Designing a minibinder against 7,8-dihydroneopterin aldolase

The target, 7,8-dihydroneopterin aldolase from Tessaracoccus: MHSPSQGGSTTNGPSRRSRPHRGSVPVGCASLGLSRRERPIDRITLTGLTATGYHGVFEHERREGQAFVVDVELELPLETSSDDLDDTVSYATIADEVEAVICGEPRNLIETVAGEIAERCLRHGRVERVTVTVHKPHAPLTQAFQDVSVTISRSRHV

The starting binder, 64 residues long: QRYYVEVNRLSEEEIEKLPGYRENVERIRRGEAYSILVEHEGKTYTLYYSKREKKFVAEEVELR

Folding the sequences together gives this model.
Amino acid sequence: MHSPSQGGSTTNGPSRRSRPHRGSVPVGCASLGLSRRERPIDRITLTGLTATGYHGVFEHERREGQAFVVDVELELPLETSSDDLDDTVSYATIADEVEAVICGEPRNLIETVAGEIAERCLRHGRVERVTVTVHKPHAPLTQAFQDVSVTISRSRHV
Amino acid sequence: QRYYVEVNRLSEEEIEKLPGYRENVERIRRGEAYSILVEHEGKTYTLYYSKREKKFVAEEVELR
């Protein structure tokens, strides 16, 4: 009975970065972005969005609720010259959508909650990649702990 | 698909006999947990503060 299935955790190590030299373009490559590793990309980050939700596999969780905390990182090119709302993704809109998922239909697993948040974020066409972390710091476990979370990453495919 | 259902509630005398009861209640009161799983005599219980009943309860749970 020590195997509650509430939220798994996966940790990925960071990868090395390389910085392209300005003004160097390989001959014969049609500007495909030939660095296969970790090109710098702009991002919008929403950290620590907290709301009450009812996700979990125990009846009392569905009845009593608990706090969930979400971090979202959106990767997209950011226009910094136009000063135009139409040239970005509104972090206020993302926050509303994330909160709606946290407070919405109860799910068994926080992996599922993270997937739904990622799906919502990717509906914004400018978003190229999203990383979602869902924290469930009050998950019912036998152990004392500070936090449990899951992190997923999803890219646009087309 | 699988879900833990509540199948028995412990009496107040029985709750106090759960392993770690006092420490677990203090953890919940300090906001370090909302609910805590306790394994005892081959059964699994969830210990939490019921807002509606305004008391600590423990429910035996089974996976269905």

The site spans two main stretches of the target. One runs from a loop carrying Val57 and Phe58, through a short helix with Glu59, His60, Arg62, Arg63 and Glu64, into a strand at Gln66. The other is the loop from His138 to Phe145. None of these binders has been made or tested; all structures and outcomes are computed.

Each candidate makes substitutions in the working design, the best binder so far, and is compared with it.

Q: Binder loop residue Tyr34 rests against target Gln66 and His138, while Leu47, in strand 3, has no steady contact. In what direction, if any, would Tyr34→Glu with Leu47→Val move predicted binding?

A: Upward, and both substitutions enter the working design. Glu34 touches the same target residues, Val47 still makes no steady contact, and binder Ser35 loses its hold on target His60. The contacts do not explain the gain, and this candidate cannot separate the two substitutions.

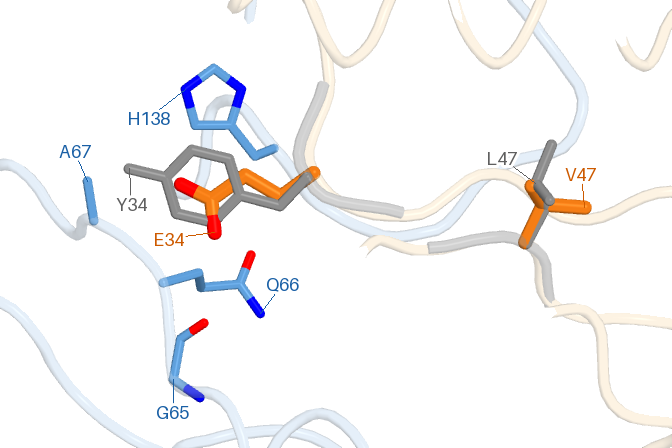
Tyr34→Glu and Leu47→Val, with old side chains in gray, new ones in orange, and target residues including Gln66 and His138 in blue. These views use one predicted model apiece and draw its polar contacts as dashes; the description keeps to bonds found in a majority of the models.

Q: Binder Thr46, in strand 3, lies against target His60 and hydrogen-bonds to it. Does Thr46→Val improve, impair or maintain predicted binding?

A: It likely improves it greatly, and Val46 is carried forward. Valine gives up the hydrogen bond but keeps the packing, while binder Ser35 regains its own bond to His60 and binder Tyr3 returns to target Phe58. Swapping a hydroxyl for a methyl may give the histidine ring a better nonpolar surface without adding bulk.

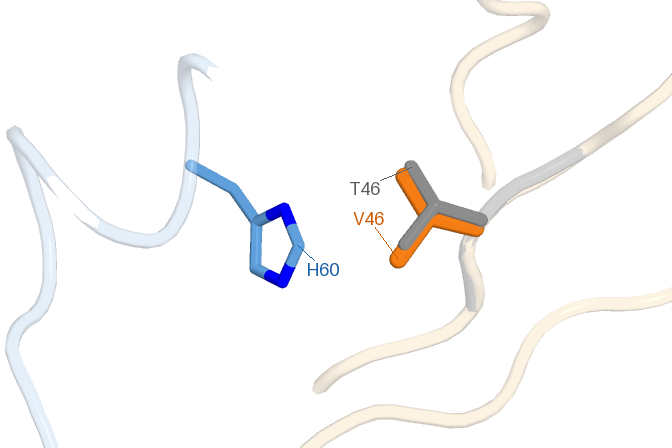
Thr46→Val beside target His60.

Q: Binder Tyr4, in strand 1, packs against target Val57 and Phe58 and pairs its backbone with Val57 and Glu59. Binder Arg27, in helix 2, touches target Ala144. Is Tyr4→Phe with Arg27→Val predicted to be at least as good as the working design?

A: No, it falls short. Phe4 keeps the tyrosine's contacts and binder Glu39 picks up target Thr142, but Val27 no longer reaches Ala144. That loss is a plausible cause, though the pairing leaves it uncertain.

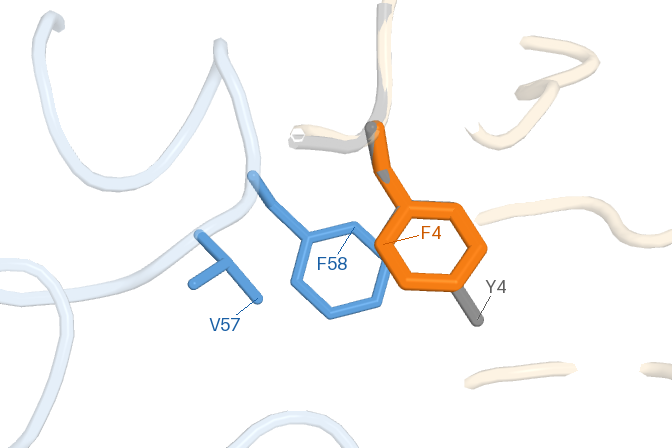
Tyr4→Phe beside target Val57 and Phe58.

Q: Binder Tyr4 covers target Val57 and Phe58, and binder Val46 meets target His60. Are Tyr4→Leu and Val46→Ile together a predicted gain, loss or wash?

A: A large loss. Leu4 keeps the backbone bonds but stops packing on Val57, and Ile46 extends to target Pro140. Binder Tyr3, Val5 and Tyr48 each lose some contact. The missing ring, the added bulk or both could be responsible.

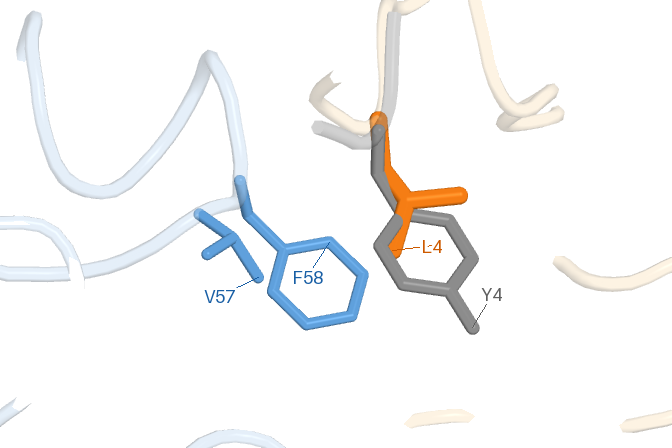
Tyr4→Leu beside target Val57 and Phe58.

Q: Binder Glu34 touches target Gln66 and His138, and binder Val46 touches target His60. Which way would Glu34→Asp with Val46→Phe move predicted binding?

A: Far downward. The shorter Asp34 leaves Gln66 and gains a backbone hydrogen bond with His138. Phe46 adds target Phe58 and Pro140, while binder Tyr3 and Val5 lose contacts. The large ring may push the surfaces apart, but neither substitution is tested alone.

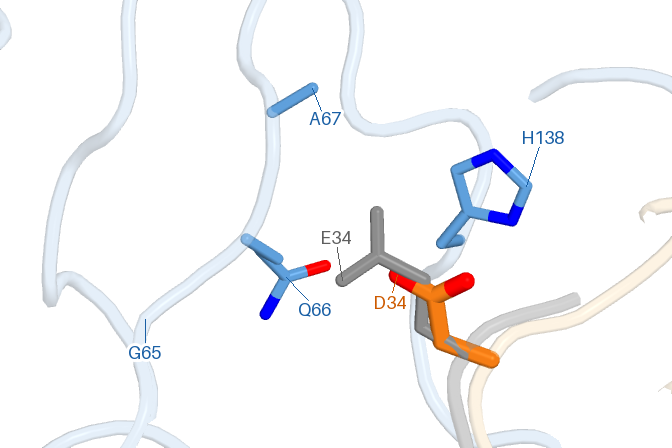
Glu34→Asp near target Gln66 and His138.

Q: Binder Tyr4 holds target Val57 and Phe58 with its ring, and Val57 and Glu59 with its backbone. What is the estimate for Tyr4→Met: improved, impaired or maintained binding?

A: Binding is predicted to be badly impaired. The binder shifts, Met4 has no steady contact, and neighboring Tyr3 comes off target Val57, Phe58 and Glu59. New contacts elsewhere, including a salt bridge from the binder's own Glu59 to target Arg63, do not compensate. A flexible chain apparently cannot anchor this strand as a flat ring does.

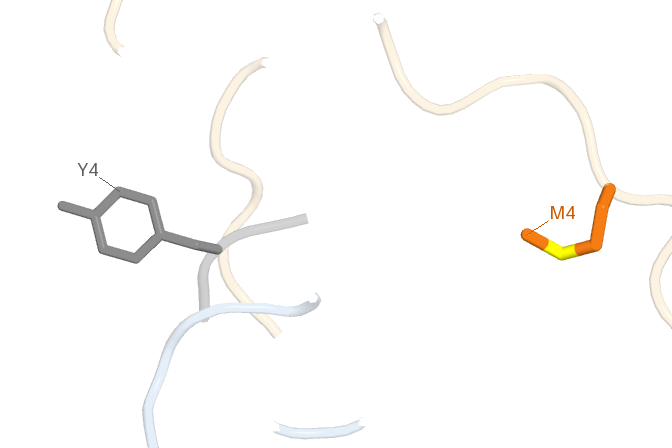
Tyr4→Met, with the old binder laid onto the new pose and no target residue close enough to draw.

Q: Binder Val46 sits against target His60. In the prediction, does Val46→Leu at least match the working design?

A: No, it falls far short. Leu46 still touches His60, but binder Glu6 and Ser35 lose their hydrogen bonds to that residue, and binder Glu34 leaves target Gln66. Leucine is longer and branches farther from the backbone, so it probably disturbs the close fit around the histidine.

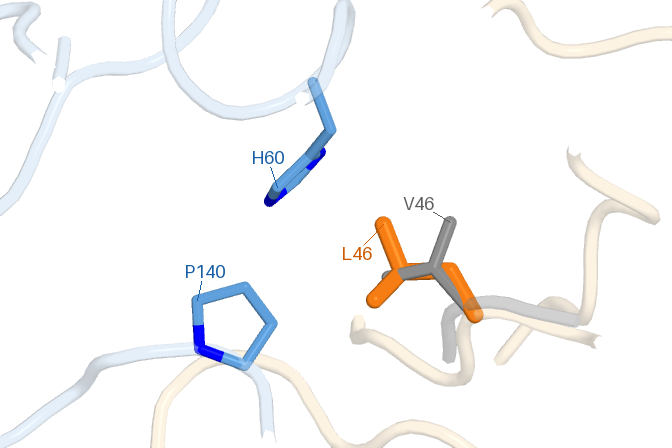
Val46→Leu near target His60 and Pro140.

Q: Binder Glu34 lies on target Gln66 and His138. Is restoring the original residue, Glu34→Tyr, a predicted gain, loss or wash?

A: A large loss. Tyr34 touches the same residues, so the contacts offer no explanation. A flexible acid may suit these polar neighbors better than a bulky ring. With Val47 unchanged, the result suggests that Glu34 contributed to the first candidate's gain.

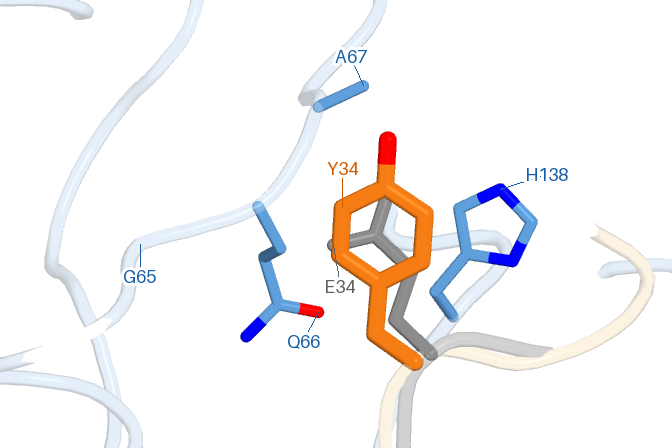
Glu34→Tyr near target Gln66 and His138.

Q: Binder Arg2, in the N-terminal loop, only grazes target Val57. In what direction, if any, would Arg2→Pro move predicted binding?

A: Upward, and Pro2 joins the working design. It nestles against target Val57, Phe58, Glu59 and Arg62, taking over the last three from binder Tyr3. Tyr3 now makes a backbone hydrogen bond with Val57 and touches target Asn108. Proline's compact ring and restricted backbone probably hold the terminus in a shape that fits here.

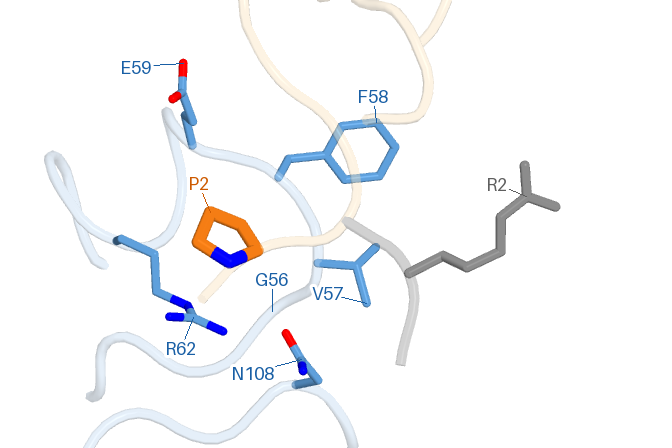
Arg2→Pro, with the old binder laid onto the new pose, near target Val57, Phe58, Glu59, Arg62 and Asn108.

Q: Binder Val46 offers target His60 a small nonpolar surface. Is Val46→Gln expected to improve, impair or maintain binding?

A: It likely impairs it severely. The model cannot place this binder with confidence, so no new contacts can be trusted. A longer, polar side chain is consistent with a poor fit where valine outperforms both threonine and leucine.

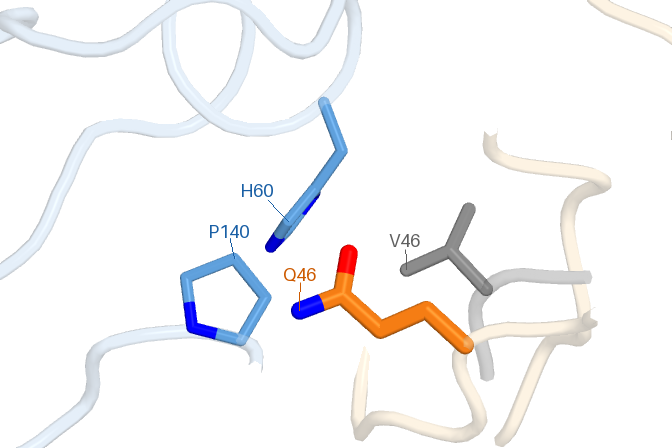
Val46→Gln near target His60 and Pro140.

Q: With Pro2 now in place, binder Glu34 still touches target Gln66 and His138. Is Glu34→Tyr predicted to equal or beat this working design?

A: No, it falls short, though by less than before. Tyr34 again keeps both contacts, while binder Tyr4 loses its backbone bond to target Glu59. The mechanism is unclear, but glutamate is preferred in both settings.

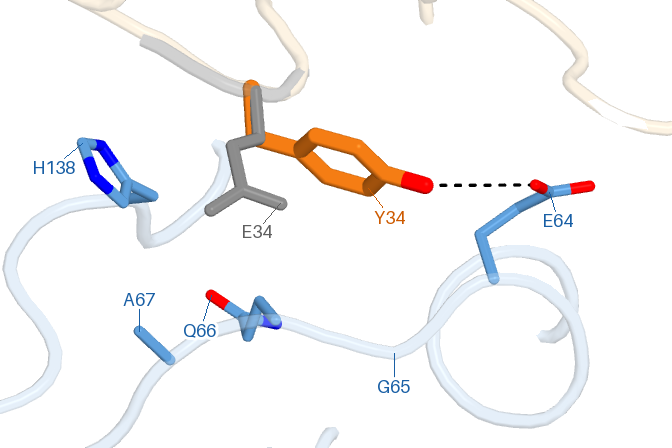
Glu34→Tyr with target Glu64, Gln66 and His138 nearby.

Q: Binder Pro2 fits against target Val57, Phe58, Glu59 and Arg62. Is Pro2→Leu a predicted gain, loss or wash?

A: A loss. Leu2 makes no steady contact, and binder Tyr3 lets go of target Asn108. Since neither leucine nor arginine settles here, proline's advantage seems to lie in its shape and rigidity more than in being nonpolar.

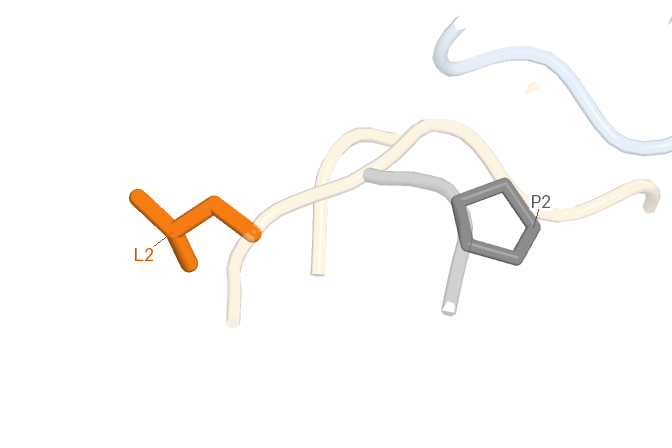
Pro2→Leu, with the old binder laid onto the new pose and no target residue within drawing range.

Q: Binder Glu6, in strand 1, hydrogen-bonds with target Glu59 and His60 and forms a salt bridge with target Arg63. Binder Tyr48, in strand 3, packs against target His60 and Glu64 and hydrogen-bonds to Arg63. Which way would Glu6→Arg with Tyr48→Glu move predicted binding?

A: Far downward. No reliable binding position emerges. Arg6 would bring a positive charge toward Arg63, and Glu48 would replace a packing ring with a negative charge near Glu64. Either could be harmful, and their effects cannot be separated.

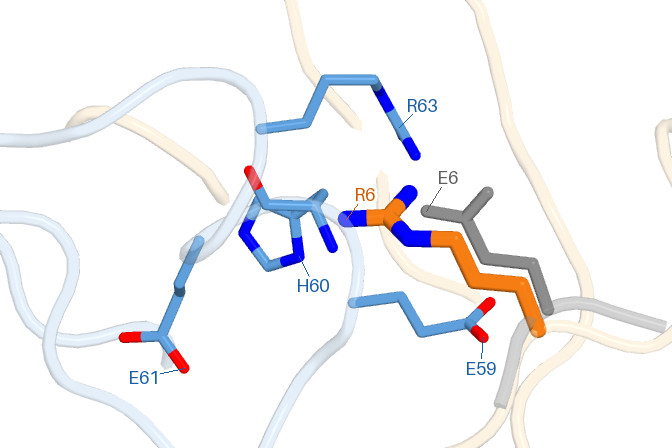
Glu6→Arg, with the variant laid onto the earlier design's pose, near target Glu59, His60 and Arg63.

Q: Binder Ala33, in a loop, just brushes target His138. Does Ala33→Ile improve, impair or maintain predicted binding?

A: It likely impairs it greatly. Ile33 packs against target His138 and Phe145, and binder Glu34 gains a backbone hydrogen bond with His138. However, binder Pro2 comes away from target Val57, Phe58 and Glu59. Extra bulk at this edge may tilt the binder, trading a better contact for the new ones.

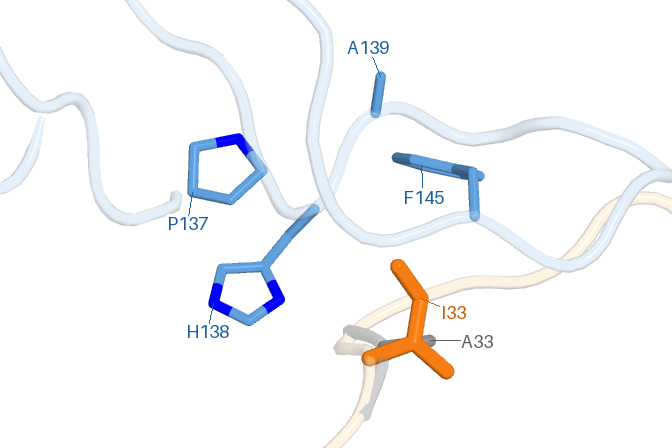
Ala33→Ile near target His138 and Phe145.

Q: Binder Gln1, at the tip of the chain, makes only glancing contact with target Arg62 and Asn108. Is Gln1→Pro predicted to be at least as good as the working design?

A: Yes, it roughly matches it, and Gln1 stays. Pro1 skims the same residues, so this position probably engages the target too little to matter much.

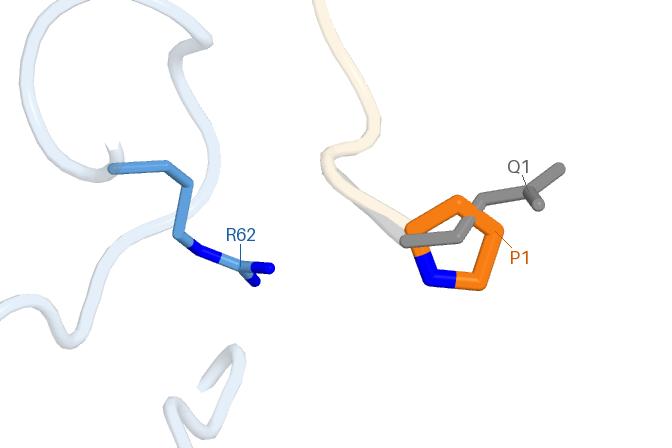
Gln1→Pro near target Arg62.

Q: Binder Tyr4 packs against target Val57 and Phe58 and shares backbone bonds with Val57 and Glu59. Is Tyr4→Asp a predicted gain, loss or wash?

A: A large loss. Asp4 has no steady contact, and binder Pro2 also leaves Val57, Phe58 and Glu59. The same substitute contacts appear as with methionine. A short, charged side chain is probably a poor partner for this nonpolar patch.

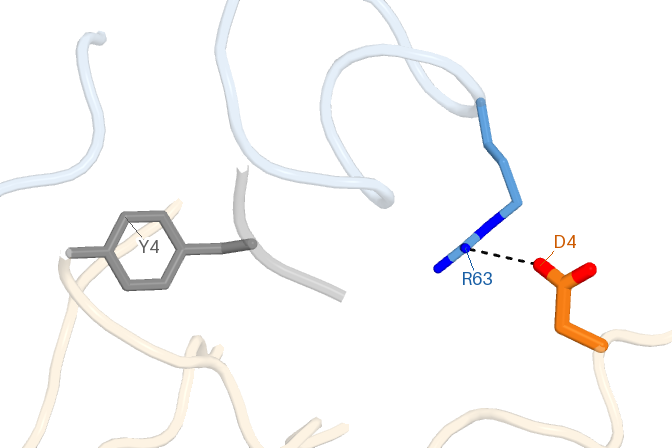
Tyr4→Asp, with the old binder laid onto the new pose and target Arg63 drawn.

Q: Binder Val5, in strand 1, touches target Glu59. In what direction, if any, would Val5→Ile move predicted binding?

A: It stays about where it is, and Val5 is retained. Ile5 makes the same contact. Both residues favor strands, and the extra carbon seems to find nothing more to touch.

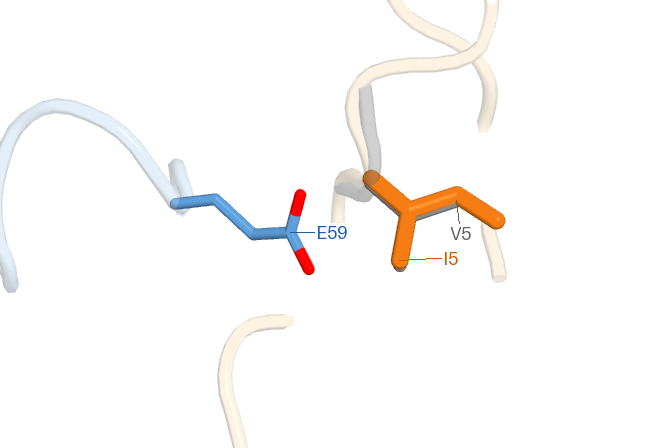
Val5→Ile beside target Glu59.

Q: Binder Tyr4 lies on target Val57 and Phe58, its backbone bonded to Val57 and Glu59. Is Tyr4→Phe alone expected to improve, impair or maintain binding?

A: It likely maintains it, and Tyr4 stays. Phe4 preserves all these contacts, suggesting that the ring matters and the hydroxyl is dispensable. This also points to Arg27→Val as the source of the earlier paired loss, although that design lacked Pro2.

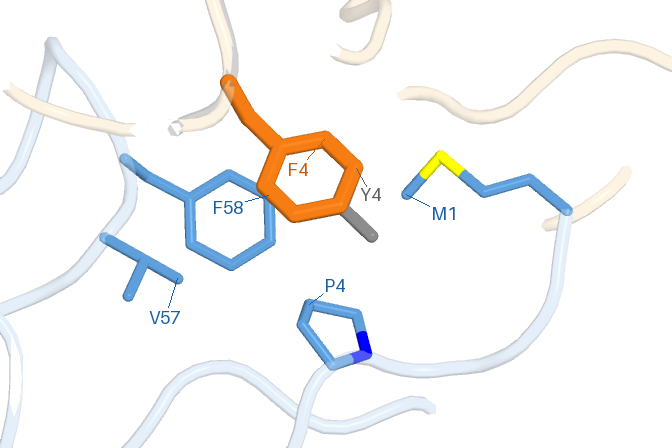
Tyr4→Phe with target Val57 and Phe58 among the residues drawn.

Q: Binder Ser35, in a loop, hydrogen-bonds to target His60. Binder Tyr48 packs against target His60 and Glu64 and hydrogen-bonds to target Arg63. Is Ser35→Val with Tyr48→Arg predicted to hold the working design's level?

A: No, it falls far short. Val35 touches His60 and target Pro140 but cannot make serine's side-chain bond. Arg48 forms a salt bridge with Glu64, yet sits near the like charge of Arg63. Binder Pro2, Val5 and Glu6 also lose contacts. Lost hydrogen bonds and repulsion may both contribute, but neither substitution is isolated.

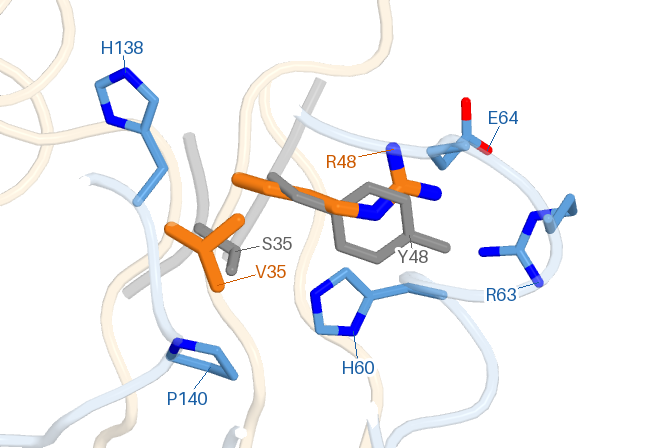
Ser35→Val and Tyr48→Arg near target His60, Arg63, Glu64 and Pro140.

The best design overall carries Arg2→Pro, Tyr34→Glu, Thr46→Val and Leu47→Val. Its predicted binding is far better than that of the starting binder, and its interface is modelled with confidence.

Its sequence: QPYYVEVNRLSEEEIEKLPGYRENVERIRRGEAESILVEHEGKTYVVYYSKREKKFVAEEVELR

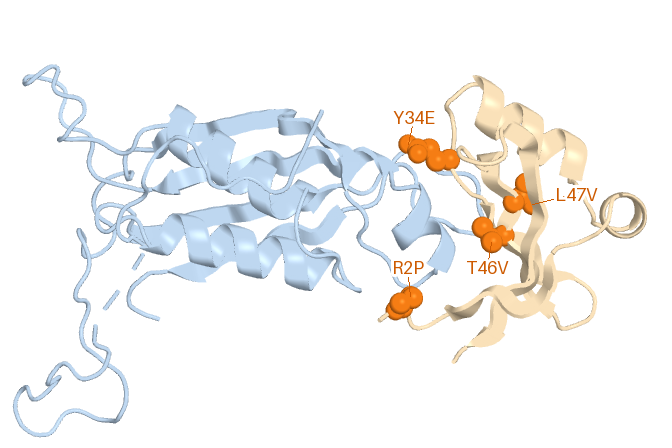
The whole final complex, with the target in pale blue, the binder in pale orange and side chains that differ from the start as orange spheres.

The predictions favor a binder whose N-terminal stretch pairs its backbone with target Val57 and Glu59, with proline at binder position 2 and an aromatic ring, tyrosine or phenylalanine, at position 4 over target Val57 and Phe58. Against target His60, they favor a small, nonpolar valine at binder position 46. Beside target Gln66 and His138, glutamate is preferred to tyrosine at binder position 34. Binder positions 1 and 5 tolerate the substitutions tried.

Binder Glu6, Ser35 and Tyr48 supply polar bonds around target His60 and Arg63, and binder Arg27 reaches target Ala144. They look worth keeping, though each is changed only in a pair. Binder Leu37 lies against target Phe58 and the Pro140 to Thr142 loop, but is never varied.

The predictions disfavor nonaromatic residues at binder position 4, longer or polar ones at 46, and added bulk at 33. A new contact appears to be of little use when it unseats the binder from target Val57, Phe58 or His60.